# Designing a minibinder against Treponema Csn2

How does a small protein grip a surface crowded with charge? This site on Csn2, a type II-A CRISPR-associated protein from Treponema, mixes acidic side chains and several lysines with a patch of nonpolar and aromatic residues. Covering nonpolar surface is generally favorable, but charged groups give up their water reluctantly and need suitable partners in return.

The target sequence: MKLVHPDIKNQIIFSENKVNVLTIENKTFFTEFVSELFSQYSGNEGKFILSEDDKELSIPKTCELILNPINLDINNKQNLNKIYSILKQSISDEYNYLKTCTIKSEILKHIDDVLLSLDIPLKRSEELDLISIFKAVNISFETEYTNLLEKIIDYISASVELNQIKCFVFINLKQFLNFKDLSELYKFARYIKINLFLIEGAYTSTKEDCEKSYIIDKDLCEIY

The starting design, a helical minibinder of 64 residues: NEELRKARLNYELQTRFFDGYAYLVEARGPVKRLVKRLAQRGRILRIAREKYERAIERALAEAS

Computed backbone of the complex, before any changes:
Amino acid sequence: MKLVHPDIKNQIIFSENKVNVLTIENKTFFTEFVSELFSQYSGNEGKFILSEDDKELSIPKTCELILNPINLDINNKQNLNKIYSILKQSISDEYNYLKTCTIKSEILKHIDDVLLSLDIPLKRSEELDLISIFKAVNISFETEYTNLLEKIIDYISASVELNQIKCFVFINLKQFLNFKDLSELYKFARYIKINLFLIEGAYTSTKEDCEKSYIIDKDLCEIY
Amino acid sequence: NEELRKARLNYELQTRFFDGYAYLVEARGPVKRLVKRLAQRGRILRIAREKYERAIERALAEAS
């Protein structure tokens, strides 16, 4: 898998044993680069081309772009909808289907009794949707994290398993994680075989030999 | 056999997840939340292994 852009001479080549780190020291170019990548991640056209085996890949379907790891929400709409679909499927057998229908009917009967006790012309939906029941009881991921690394790890794991995300792009991640946490993240990513791409505003030397460093300096010269 | 292929790929995926969380427990220590995640991954991996083993048995029975 590789990422190319016409304003960058070098290609970003992803491999399972390396973490790509792009340092952009020119602030104007940093803003333009990240803004265009975010626009394409959001579904708009742009000059970035992500490919594998000479076939273009969808950036929104293949990548997660993370500008602020503090605001990561494992309980986002996409993840919860996938979880609710899995739960519904897990009880779609005849026994559980009939049991669910019985429970729904009992709920609706009780609601009808409440409505009949009122002198107000109210109506309800004819059907009680199972996914709406899951939402009503707030079925969601546990989110009591002891640190940011655990939050990032669980978010990555959910995105890979539920949405088949293969590449995680972080903006200035080295400002949020110390060297120990960053090293642990790199090793976790290697175990689950995903790609990490770090875009940094300043060069930060690490002791990790798994980083593949690319530098675009203040004069837009490429160093790798 | 499509069933066998899907079961193998999922077993491989769940093995990688288990190994990743096992690494984190070893590296960071037995933090309560990480141990809970590793236990959850262990159950998921056991189920994935059982599905793969059943898919192998069905494939062998079909070939005989």

Each candidate was made from the working design, the best one up to that point, and compared with it. All structures and binding effects here were computed, and would need experiments to confirm them.

Candidate 1. Predicted binding by the Ala27Leu variant trailed that of the working design. Ala27, in the binder's first helix, rested against target Glu184. Leucine also reached target Lys187, but the binder settled in a different pose, suggesting that the original arrangement had little room for it. Alanine stayed.

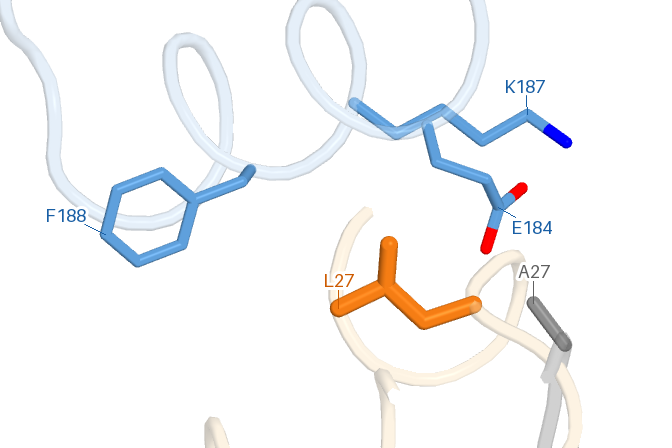
Ala27Leu, with the old side chain in gray, the new one in orange, and target Glu184, Lys187 and Phe188 in blue. These views use one predicted model apiece and draw its polar contacts as dashes; the text goes by what most predictions agree on, which may be fewer bonds.

Candidate 2. Leu34Ser/Arg41Glu, both in the second helix, was computed to be roughly neutral for binding. Leu34 had lain against target Glu150, and Arg41 had formed a salt bridge with target Glu161. Neither replacement held a steady contact, so those interactions were perhaps dispensable, or offset as binder Arg28 met target Leu149. The pair was not kept.

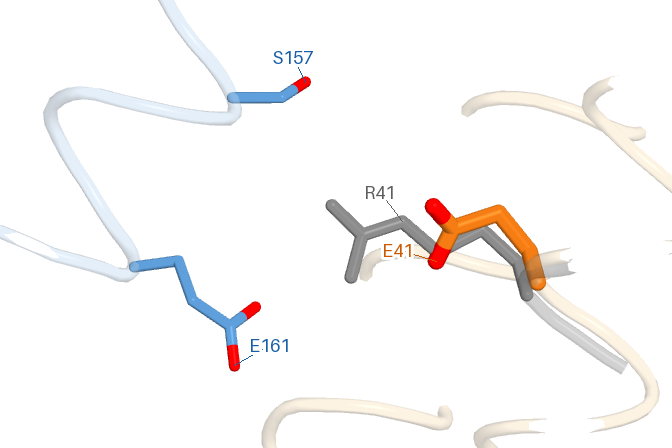
Arg41Glu beside target Ser157 and Glu161.

Candidate 3. Phe17Met/Tyr21Lys lowered predicted affinity. In the first helix, methionine preserved Phe17's contacts with target Ser157 and Ile192 but lost Val160 and Glu161. Tyr21 had covered target Ile153 and Phe188 while hydrogen bonding to Asp154 and Ser157, whereas lysine offered only a salt bridge to Asp154. A new charge pair apparently could not repay the lost nonpolar contact, and both changes were dropped.

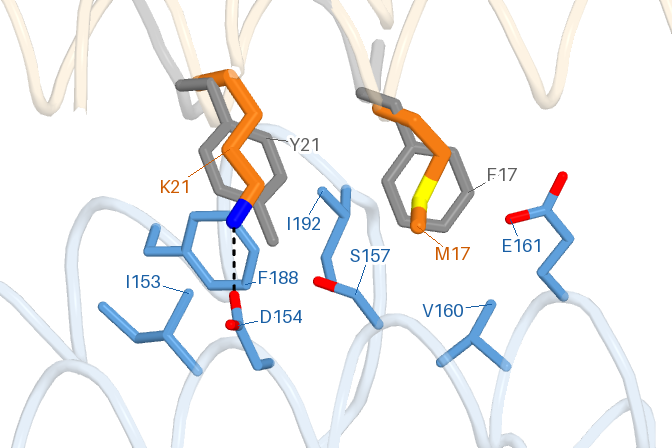
Phe17Met/Tyr21Lys among target Ile153, Asp154, Ser157, Val160, Phe188 and Ile192.

Candidate 4. For Gln14Arg/Leu24Ala, binding was expected to fall sharply. Along the first helix, Gln14 had hydrogen bonded to target Glu161, and Leu24 had nestled against target Ile153 and Phe188. The variant could not be placed reliably on the target. Shortening leucine plausibly left a gap over the nonpolar patch, though the arginine may also have contributed. The working design stood.

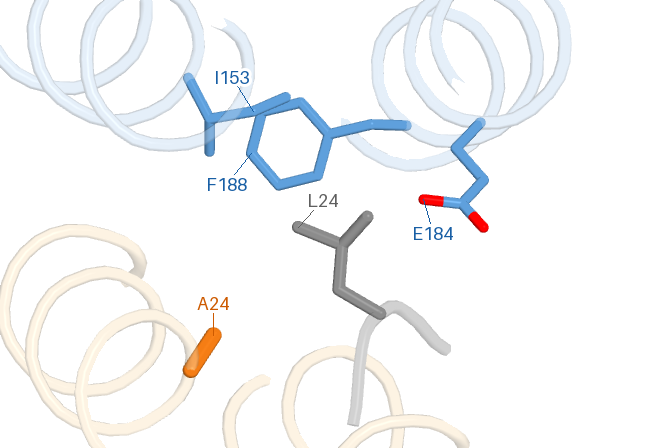
Leu24Ala laid onto the earlier design's pose, near target Ile153, Glu184 and Phe188.

Candidate 5. Arg16Met/Asp19Ile gave a binder predicted to be far looser than the working design. Arg16 had leaned on target Ile192 and Lys193, and its first-helix neighbor Asp19 on target Tyr191. Greasier side chains might seem suited to such partners, but no dependable pose emerged, and the old contacts did not explain so large a loss. Neither change was retained.

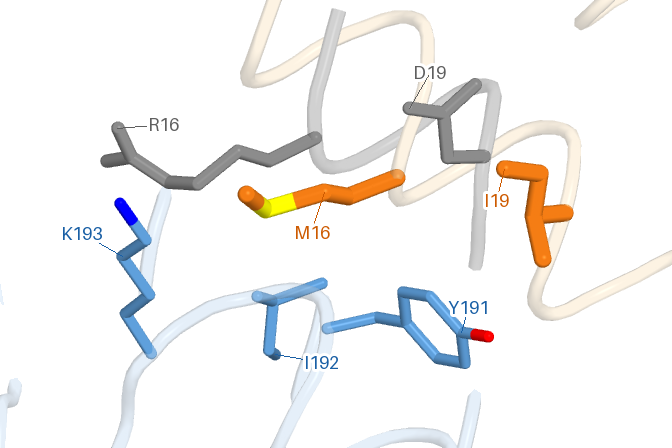
Arg16Met/Asp19Ile with target Tyr191, Ile192 and Lys193.

Candidate 6. With Arg33Thr/Leu34Lys in place, binding was expected to increase. Arg33, early in the second helix, had lain along target loop residues Glu144 and Tyr145, hydrogen bonding to the Glu144 backbone. Threonine still touched Glu144 and made hydrogen bonds to target Thr146 and Glu150, a natural role for a short side chain with a hydroxyl. Lys34 kept leucine's contact with Glu150 and added a salt bridge to target Glu184. Either change could have helped, and both entered the working design.

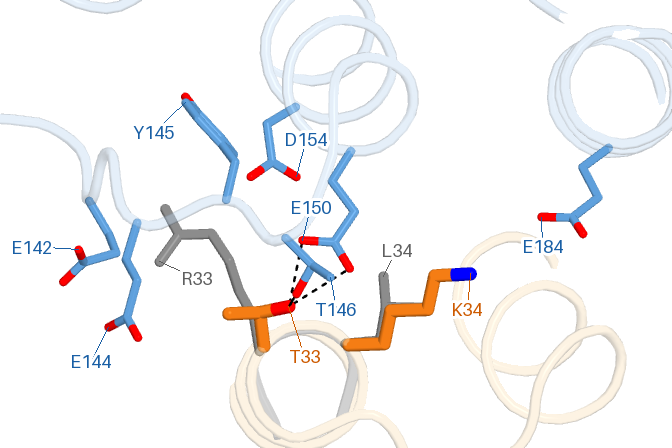
Arg33Thr/Leu34Lys near target Glu144, Tyr145, Thr146, Glu150 and Glu184.

Candidate 7. Modelled binding by the Tyr21Phe variant resembled that of the working design. Removing the hydroxyl erased the hydrogen bonds to target Asp154 and Ser157, while the ring stayed on Ile153 and Phe188. The ring therefore seemed the more valuable part, although a new salt bridge from binder Lys36 to target Glu144 may have compensated. Tyrosine remained.

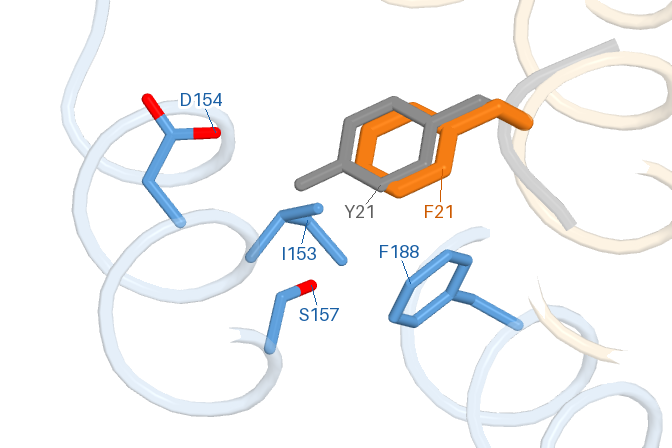
Tyr21Phe with target Ile153, Asp154, Ser157 and Phe188.

Candidate 8. The computed effect of Arg28Ser was favorable for binding. Arg28, late in the first helix, had formed salt bridges with target Asp181 and Glu184, but also pressed close to the positive charge of target Lys180. Serine only grazed Lys180 and Glu184. Relief from repulsion, and from the cost of confining a long charged side chain, may have outweighed the lost bridges. Ser28 was carried forward.

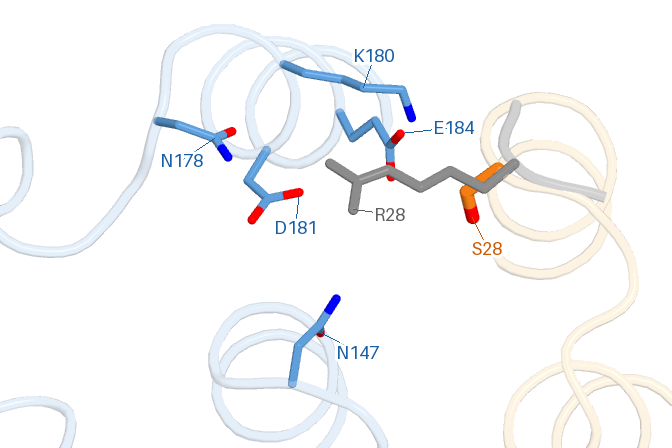
Arg28Ser near target Lys180, Asp181 and Glu184.

Candidate 9. Gly20Leu/Ser28Lys cut predicted affinity severely. Gly20, in the first helix, had just brushed target Phe188 and Tyr191, much as Ser28 brushed Lys180 and Glu184. No trustworthy pose was found for the variant. Leucine may have collided with the aromatic rings, and lysine may have restored the repulsion from Lys180. Both were discarded.

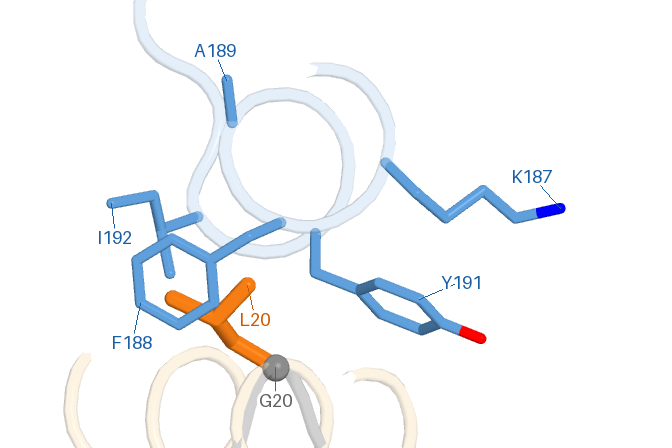
Gly20Leu laid onto the earlier design's pose, facing target Lys187, Phe188, Tyr191 and Ile192.

Candidate 10. For Tyr21Asn/Arg37Lys, the prediction was a steep fall in binding. Tyr21 had spanned nonpolar and polar target residues, while Arg37 in the second helix had touched target Glu142, bonded to the Glu144 backbone and paired with Asp154. The variant's placement was uncertain. Asparagine lacks the ring, and lysine lacks arginine's broad array of hydrogen bond donors, so either loss could have mattered. The working design was unchanged.

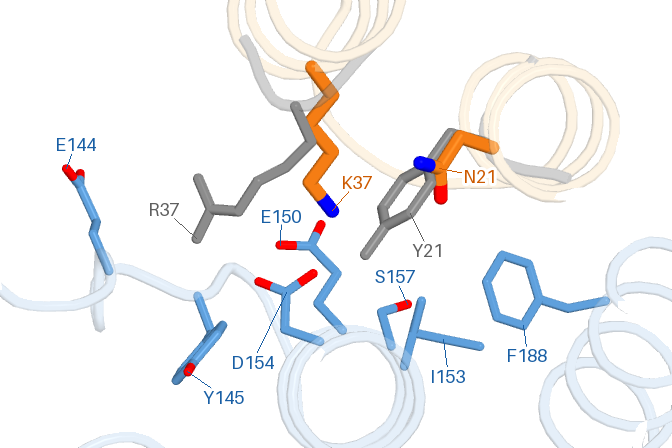
Tyr21Asn/Arg37Lys laid onto the earlier design's pose, with target Glu144, Ile153, Asp154, Ser157 and Phe188.

Candidate 11. Phe17Leu was predicted to bind about on par with the working design. Of the ring's target partners, Ser157, Val160, Glu161 and Ile192, leucine retained only Ser157. Binder Arg16 meanwhile gained a hydrogen bond to the backbone of Ile192, possibly balancing the loss. The change was not adopted.

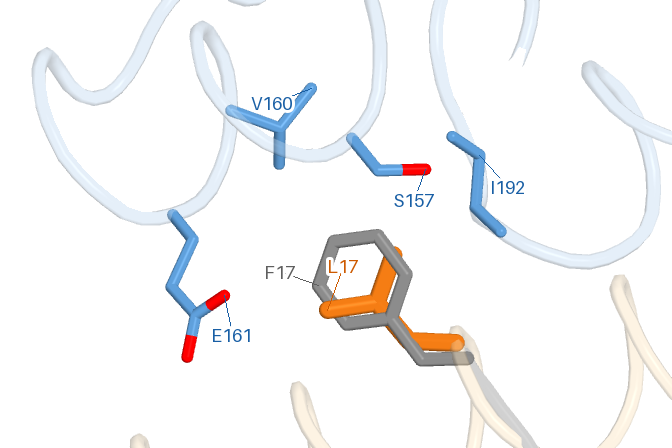
Phe17Leu beside target Ser157, Val160, Glu161 and Ile192.

Candidate 12. With Arg16Ala, binding was expected to stay about level. Arginine had stretched across target Tyr191, Ile192 and Lys193, whereas alanine scarcely reached the first two. Those contacts apparently added little, which suggested that candidate 5 had suffered from something beyond the mere removal of arginine. Arg16 stayed.

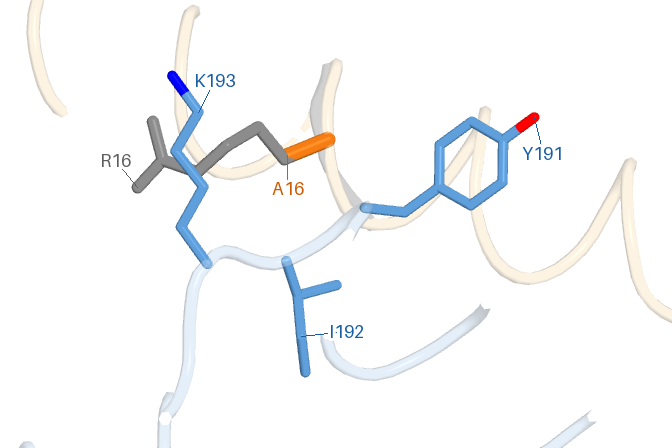
Arg16Ala with target Tyr191, Ile192 and Lys193.

Candidate 13. Predicted binding by the Lys36Gln/Arg37His variant lagged far behind that of the working design. Glutamine lost Lys36's salt bridge to target Glu142. Histidine, shorter than arginine and mostly uncharged, gave up the bond to the target's Glu144 backbone and hardly reached Asp154. This acidic stretch seemed to need positive charge with a long reach, and the pair was rejected.

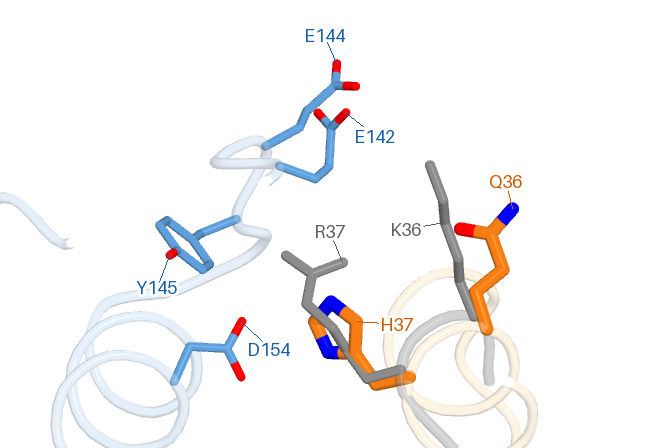
Lys36Gln/Arg37His near target Glu142, Glu144, Tyr145 and Asp154.

Candidate 14. Phe17Leu/Lys34Leu was computed to favor binding. Leu17 again kept only target Ser157, and the restored Leu34 stayed on target Glu150 while surrendering the salt bridge to Glu184. Hydrogen bonds appeared from binder Arg16 to the target's Ile192 backbone and from binder Ser28 to Glu184. Because Phe17Leu alone had been neutral, the gain probably came from Leu34 or the combination, which also hinted that Thr33 had driven candidate 6. Both changes joined the working design.

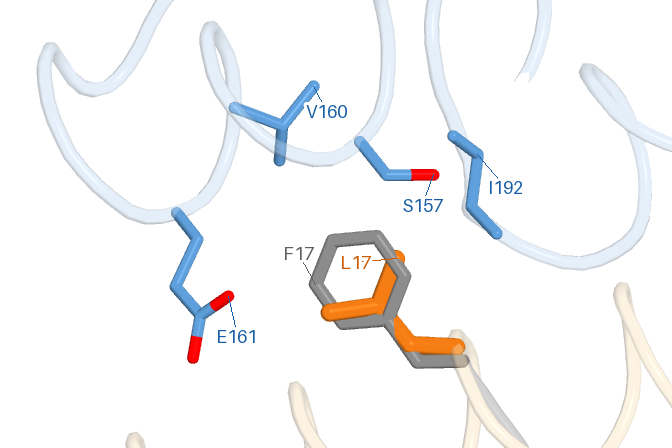
Phe17Leu with target Ser157, Val160, Glu161 and Ile192.

Candidate 15. Tyr21Phe/Ala27Ser reduced modelled affinity. Phenylalanine again held target Ile153 and Phe188 without bonding to Asp154 or Ser157, and serine traded alanine's packing against target Glu184 for a hydrogen bond. Tyr21Phe had been tolerated earlier, so suspicion fell on serine, whose new bond may not have repaid the loss of its water. The background had changed since then, however, leaving the cause open. Neither change was kept.

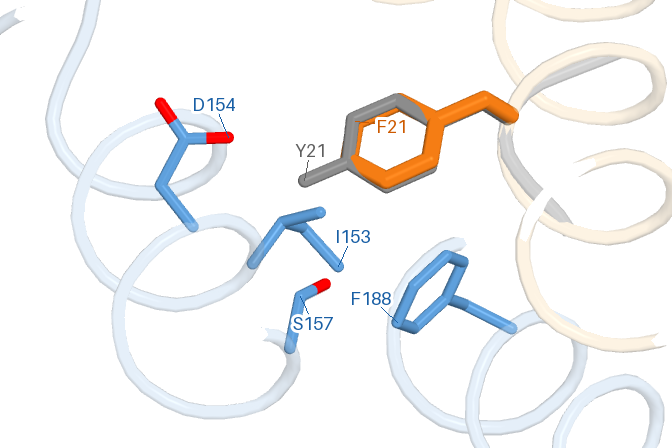
Tyr21Phe among target Ile153, Asp154, Ser157 and Phe188.

Candidate 16. For Leu34Tyr/Ile44Val, binding was expected to hold roughly steady. Tyrosine lay against target Glu150 as leucine had, and valine, farther along the second helix, lost only a glancing touch on target Glu161. Binder Arg37 gained bonds to target Glu142 while some packing elsewhere disappeared, perhaps an even trade. The working design stood.

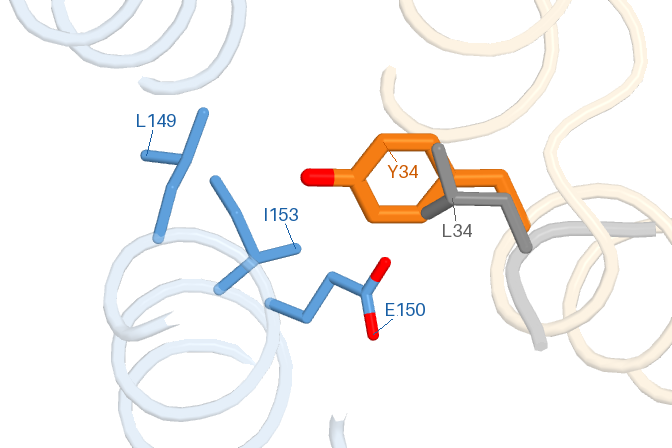
Leu34Tyr beside target Leu149, Glu150 and Ile153.

Candidate 17. Tyr23Phe gave a binder predicted to be about as tight as the working design. At this first-helix position, either ring rested on target Glu184, Lys187 and Tyr191, implying that the hydroxyl contributed little. Tyrosine was retained.

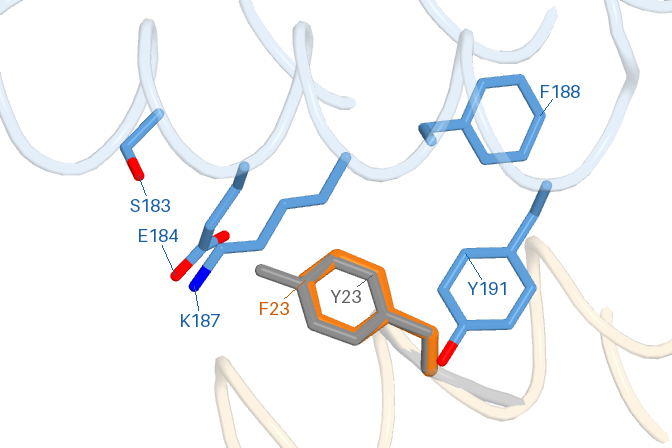
Tyr23Phe with target Glu184, Lys187, Phe188 and Tyr191.

The best design overall was candidate 14, which differed from the start by Phe17Leu/Arg28Ser/Arg33Thr. It was predicted to bind far better than the starting design, with a confidently modelled interface.

Its sequence: NEELRKARLNYELQTRLFDGYAYLVEASGPVKTLVKRLAQRGRILRIAREKYERAIERALAEAS

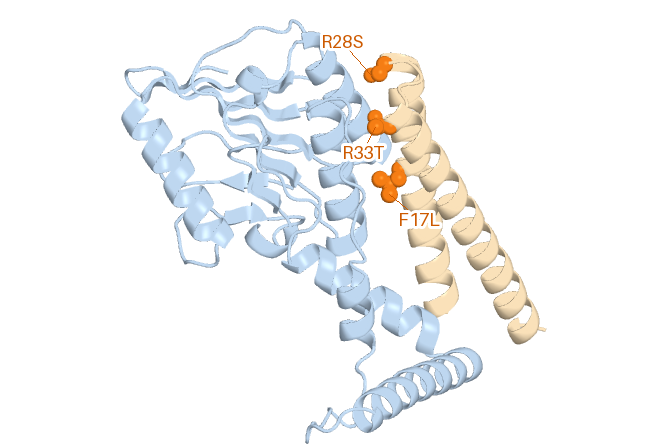
The final complex, with the target in pale blue, the binder in pale orange and the side chains that differ from the start as orange spheres.

On the binder's first helix, the predictions favored an aromatic ring at position 21 and leucine at 24 to cover target Ile153 and Phe188, with either tyrosine or phenylalanine at 23. Small residues were preferred around them: glycine at 20, alanine at 27 and serine at 28. On the second helix, they favored Thr33 bonding to target Thr146 and Glu150, leucine or tyrosine at 34, and Lys36 and Arg37 facing target Glu142 and Asp154. Several of these preferences rested on paired changes alone. Binder position 16 tolerated alanine, and 17 accepted phenylalanine or leucine.

The predictions argued against bulk at binder positions 20 and 27, positive charge beside target Lys180, a greasy pair at binder positions 16 and 19, and giving up the ring at 21 or the arginine at 37. Overall, they favored a binder that covered the nonpolar patch closely and aimed its positive charges at the acidic stretch beside it.